# Reading a minibinder's interface with ribosome-recycling factor

The target is ribosome-recycling factor from Symbiobacterium thermophilum, a protein that helps take ribosomes apart after translation. Its partner here is a helical minibinder of 92 residues.

Target sequence: MTKEIIKDAEERMKKAVEVFRQELAGMRANRATPALLDKVRVEAYGSEVPVNNVATIEVPDPRTLVIKPWDRSLIKAIERAINASDLGLNPTNDGQVIRLSIPPMTEERRRELVKVVAKRTEEQRVAIRNIRRDANEQIKKLEKDKAVSEDESKRAQDEVQKLTDKYIKEVDQLMAAKEKEIMEV

Starting binder sequence: GAFEELEELQKTPEYHKVMLEFVLAAAAILAEFNYEEQQEIFREVPREFEEIMAELDSMEGRSIRAKIAVLRRRVARLLRRLRRKLRRKRAQ

The site on the target includes the loop residues Tyr45, Trp70 and Asp71, the helical residues Asn52 and Asn53, and strands carrying Thr56 and Lys68. All structures and changes in binding come from computation, not measurement.

Each step mutates the binder and is compared with the parent sequence, meaning the best design so far. Mutations carry forward only where stated.

## Around the target's Asp71, Asn53 and Thr56

Is isoleucine in place of Tyr15 likely to make the binder stickier? No, it is predicted to be far less sticky. The tyrosine rests against the target's Tyr45 and hydrogen-bonds to its Asp71. Isoleucine has neither ring nor hydroxyl, which may explain the drop, but the variant cannot be placed reliably on the target.

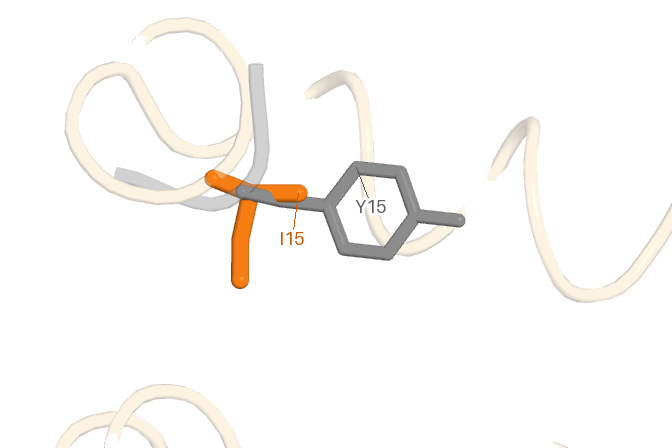
Isoleucine (orange, new) in place of Tyr15 (gray, old), shown without target residues, which are otherwise blue. Here and below, any dashes link polar atoms that lie close in one sampled model; the text counts only contacts that most of the models share.

Which word describes the predicted effect on binding of histidine in place of Leu30? Improvement. Leucine touches the target's Trp70, whereas histidine lies against its Asn52 and hydrogen-bonds to Asn53. A polar ring plausibly suits these amide side chains. This variant becomes the parent sequence.

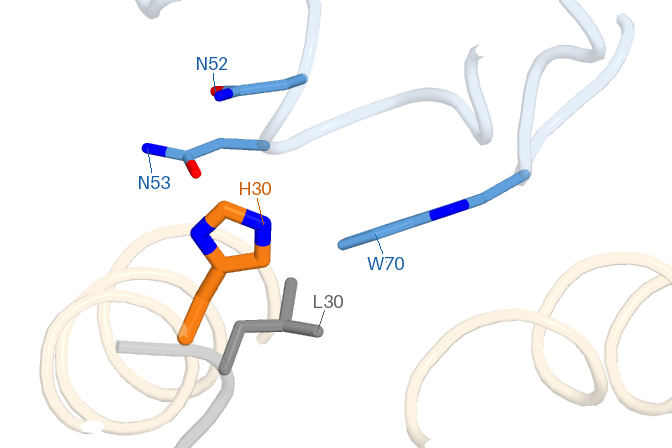
Histidine in place of Leu30, with the target's Asn52, Asn53 and Trp70.

Is arginine in place of Phe42 good or bad for binding? Neither, as modelled. The backbone hydrogen bond to the target's Thr56 persists, while this position's contact with Trp70 goes. Elsewhere, the binder's Gln10 gains a hydrogen bond to the target's Asp71, so gains and losses may cancel. Phe42 stays.

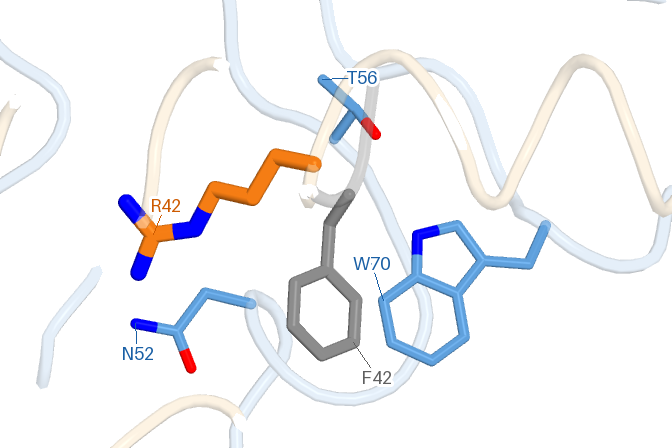
Arginine in place of Phe42, with the target's Asn52, Thr56 and Trp70.

## From the target's Tyr45 to Lys68 and Asp71

Is lysine in place of His16 a gain, a loss or a wash? A predicted gain. Both residues lean on the target's Tyr45, and the binder's Tyr15 now regains contact with that ring. Lysine's flexible, positively charged chain may suit an aromatic face better, though the contacts do not settle this. Lys16 joins the parent sequence.

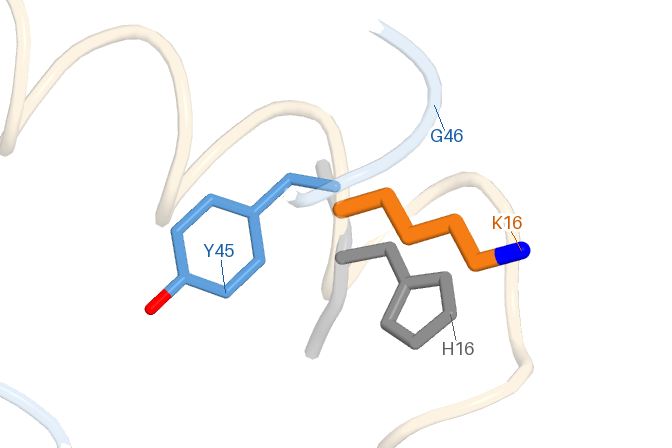
Lysine in place of His16, with the target's Tyr45 and Gly46.

What affinity change is expected from arginine in place of Phe42, leucine in place of Pro46 and lysine in place of Asp57? A slight increase. Arg42 keeps phenylalanine's links to the target's Thr56 and Trp70 and adds a hydrogen bond to the backbone of Asn52. Where proline only grazes the target's Pro69 and Trp70, Leu46 fits against Thr56, Lys68 and Trp70. Asp57 has no lasting partner, while Lys57 sits near the target's Arg72, a possible repulsion.

All three mutations carry forward, and none can take the credit alone. Arginine by itself made little difference earlier, so its surroundings may matter.

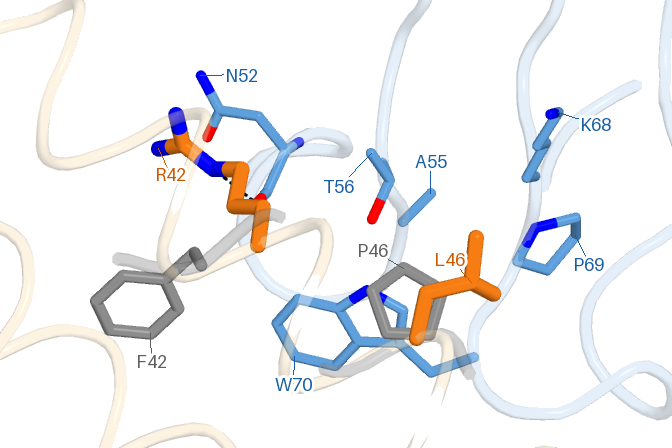
Arginine in place of Phe42 and leucine in place of Pro46, with the target's Asn52, Ala55, Thr56, Lys68, Pro69 and Trp70.

Is histidine in place of Tyr15 likely to make the binder stickier? No, it is expected to be less sticky. Tyrosine hydrogen-bonds to the target's Asp71, while histidine only brushes Asp71 and Tyr45. Together with the isoleucine result, this suggests that the position needs tyrosine's reach and hydroxyl.

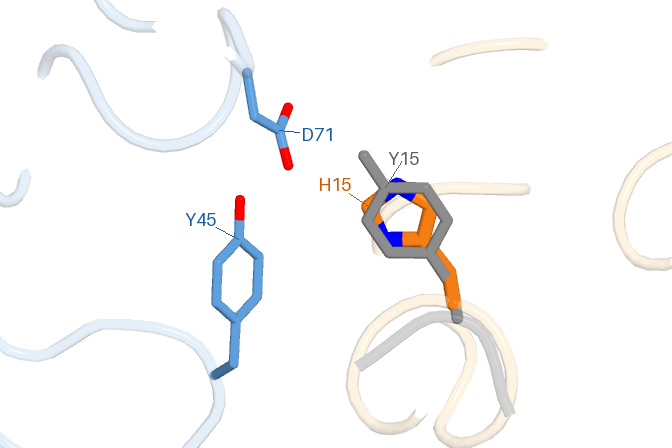
Histidine in place of Tyr15, with the target's Tyr45 and Asp71.

## The rings of the target's Trp70 and Tyr45

What effect on binding is predicted for methionine in place of Phe49? None. Both side chains lie against the target's Trp70, so a flexible hydrophobic chain can apparently stand in for the ring. The parent sequence keeps Phe49.

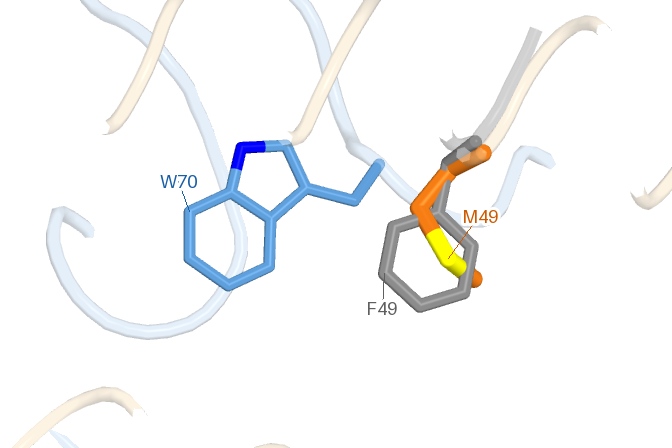
Methionine in place of Phe49, with the target's Trp70.

Is it good or bad for binding to combine valine in place of Phe22, tyrosine in place of Leu46 and isoleucine in place of Phe49? Bad, by prediction. The short Val22 loses phenylalanine's contact with the target's Trp70, although Ile49 still reaches it. Tyr46 keeps the target's Lys68 and Trp70 as neighbours but trades Thr56 for Pro69. The binder's Arg42 also loses its backbone hydrogen bond to the target's Thr56. The blame cannot be assigned to any one mutation.

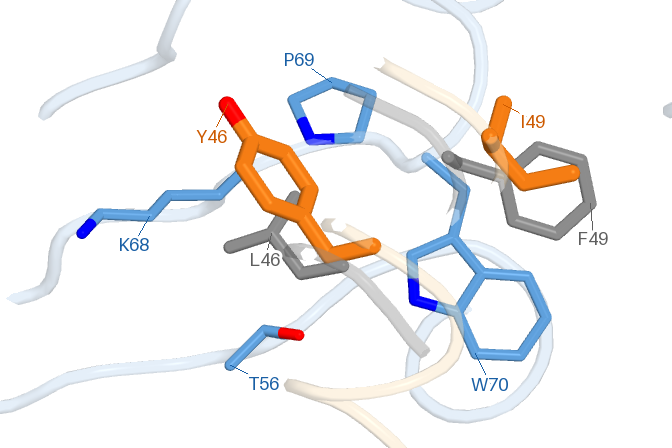
Tyrosine in place of Leu46 and isoleucine in place of Phe49, with the target's Thr56, Lys68, Pro69 and Trp70.

Gain, loss or wash for tyrosine in place of Met19? A large predicted loss. Methionine, on the binder's second helix, nestles against the target's Tyr45. A rigid, bulky ring may not fit that space, but the variant yields no trustworthy binding arrangement to confirm this.

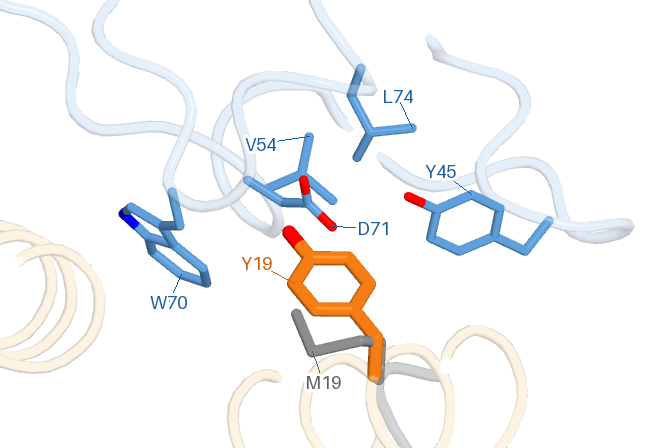
Tyrosine in place of Met19, with the target's Tyr45, Val54, Trp70, Asp71 and Leu74.

What is the expected affinity change for tyrosine in place of Phe22? A decrease. Either ring meets the target's Trp70, but with tyrosine the binder's Arg42 loses its own contact there. The added hydroxyl may be awkward in this largely hydrophobic cluster.

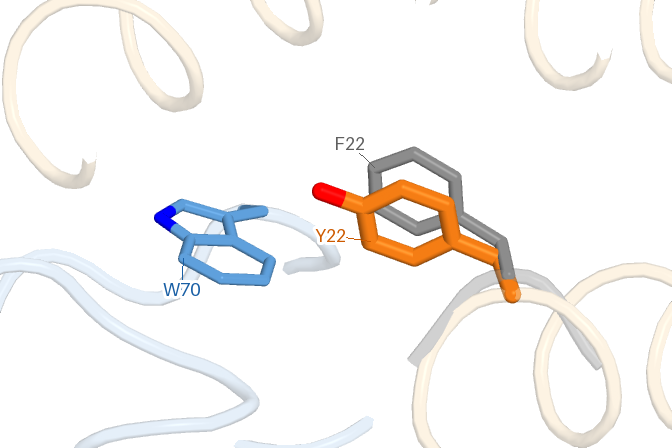
Tyrosine in place of Phe22, with the target's Trp70.

Are arginine in place of Lys16, glutamine in place of Ala27 and leucine in place of Ile52 likely to make the binder stickier? No, predicted binding is about unchanged. Arg16 rests on the target's Tyr45 as lysine does. Gln27 hydrogen-bonds to the target's Asn53, which alanine hardly reaches, and binder position 52 has no lasting target contact either way. The new bond may only repay the cost of displacing water. None of these mutations is kept.

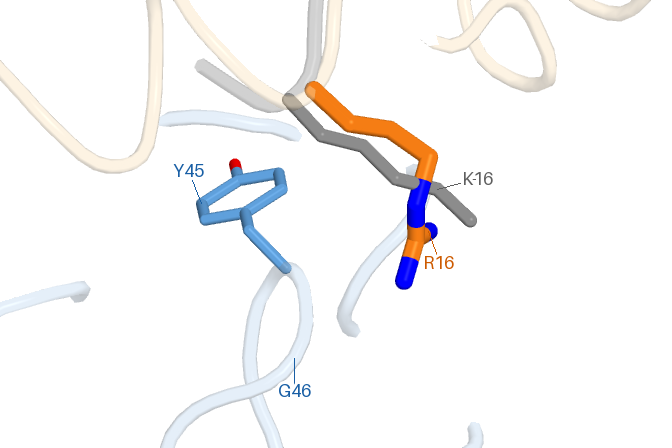
Arginine in place of Lys16, with the target's Tyr45 and Gly46.

## The target's Lys68 and the edge of Trp70

Which word fits the modelled effect on binding of aspartate in place of Leu46? Decline, probably. Aspartate swaps leucine's packing against the target's Thr56, Lys68 and Trp70 for a salt bridge to Lys68. The binder shifts, and its Gln10 and Tyr15 lose their hydrogen bonds to the target's Asp71. The charge pair seems not to cover those losses.

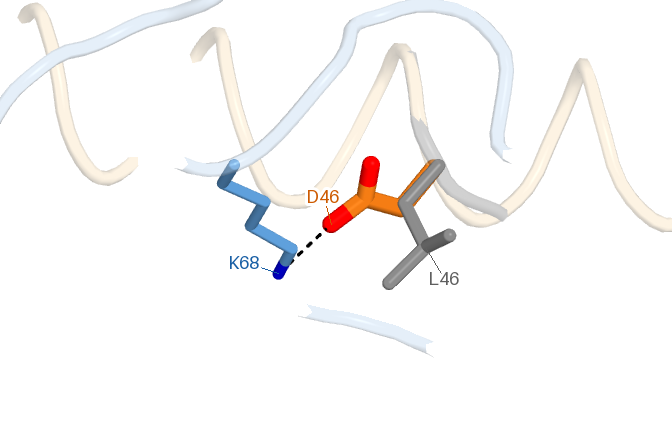
Aspartate in place of Leu46, with the target's Lys68.

Good or bad for binding: leucine in place of His30? Good, as computed. In this parent sequence, histidine no longer bonds to the target's Asn53 and only skims Trp70. Leucine makes no persistent target contact, so the contacts do not explain the gain. Perhaps histidine helps only while it has a polar partner, and otherwise leucine's preference for helices wins. The starting residue returns to the parent sequence.

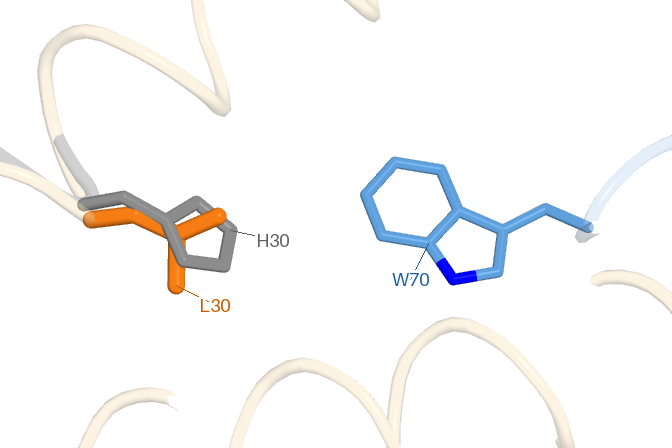
Leucine in place of His30, with the target's Trp70.

Is asparagine in place of Leu46 a gain, a loss or a wash? A predicted wash. Like leucine, asparagine touches the target's Lys68 and Trp70, and it adds hydrogen bonds to Thr56 and the backbone of Lys68 and Pro69. These may just offset the cost of burying a polar amide. Leu46 stays.

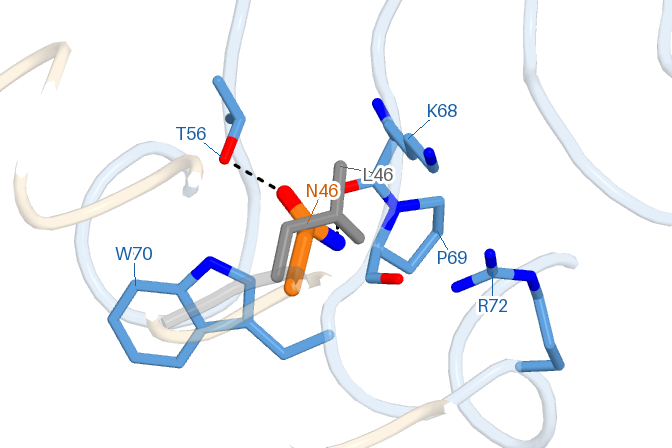
Asparagine in place of Leu46, with the target's Thr56, Lys68, Pro69, Trp70 and Arg72.

## The whole interface

The best design has lysine in place of His16, arginine in place of Phe42, leucine in place of Pro46 and lysine in place of Asp57. It is predicted to bind far better than the start, with a confidently modelled interface.

Final binder sequence: GAFEELEELQKTPEYKKVMLEFVLAAAAILAEFNYEEQQEIRREVLREFEEIMAELKSMEGRSIRAKIAVLRRRVARLLRRLRRKLRRKRAQ

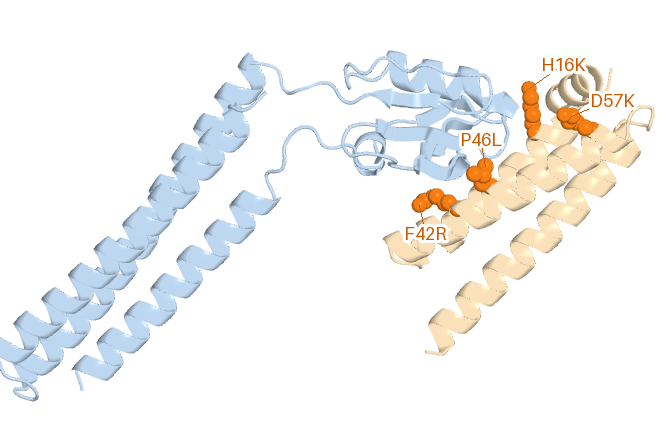
The final complex, with the target pale blue, the binder pale orange and side chains that differ from the start as orange spheres.

Facing the target's Asp71 and Tyr45, the predictions favor a hydrogen-bonding tyrosine at binder position 15, lysine or possibly arginine at 16, and methionine at 19. Around the target's Trp70, they favor phenylalanine at binder position 22 and a hydrophobic phenylalanine or methionine at 49. Toward the target's Thr56 and Lys68, they accept an uncharged leucine or asparagine at binder position 46, alongside arginine at 42. Binder position 30 depends on context, with leucine preferred in the final setting.

In the binder, the predictions argue against shortening Tyr15, putting tyrosine at 19 or 22, and probably placing a negative charge at 46. An extra hydrogen bond or salt bridge does not by itself promise better predicted binding, so check what it displaces.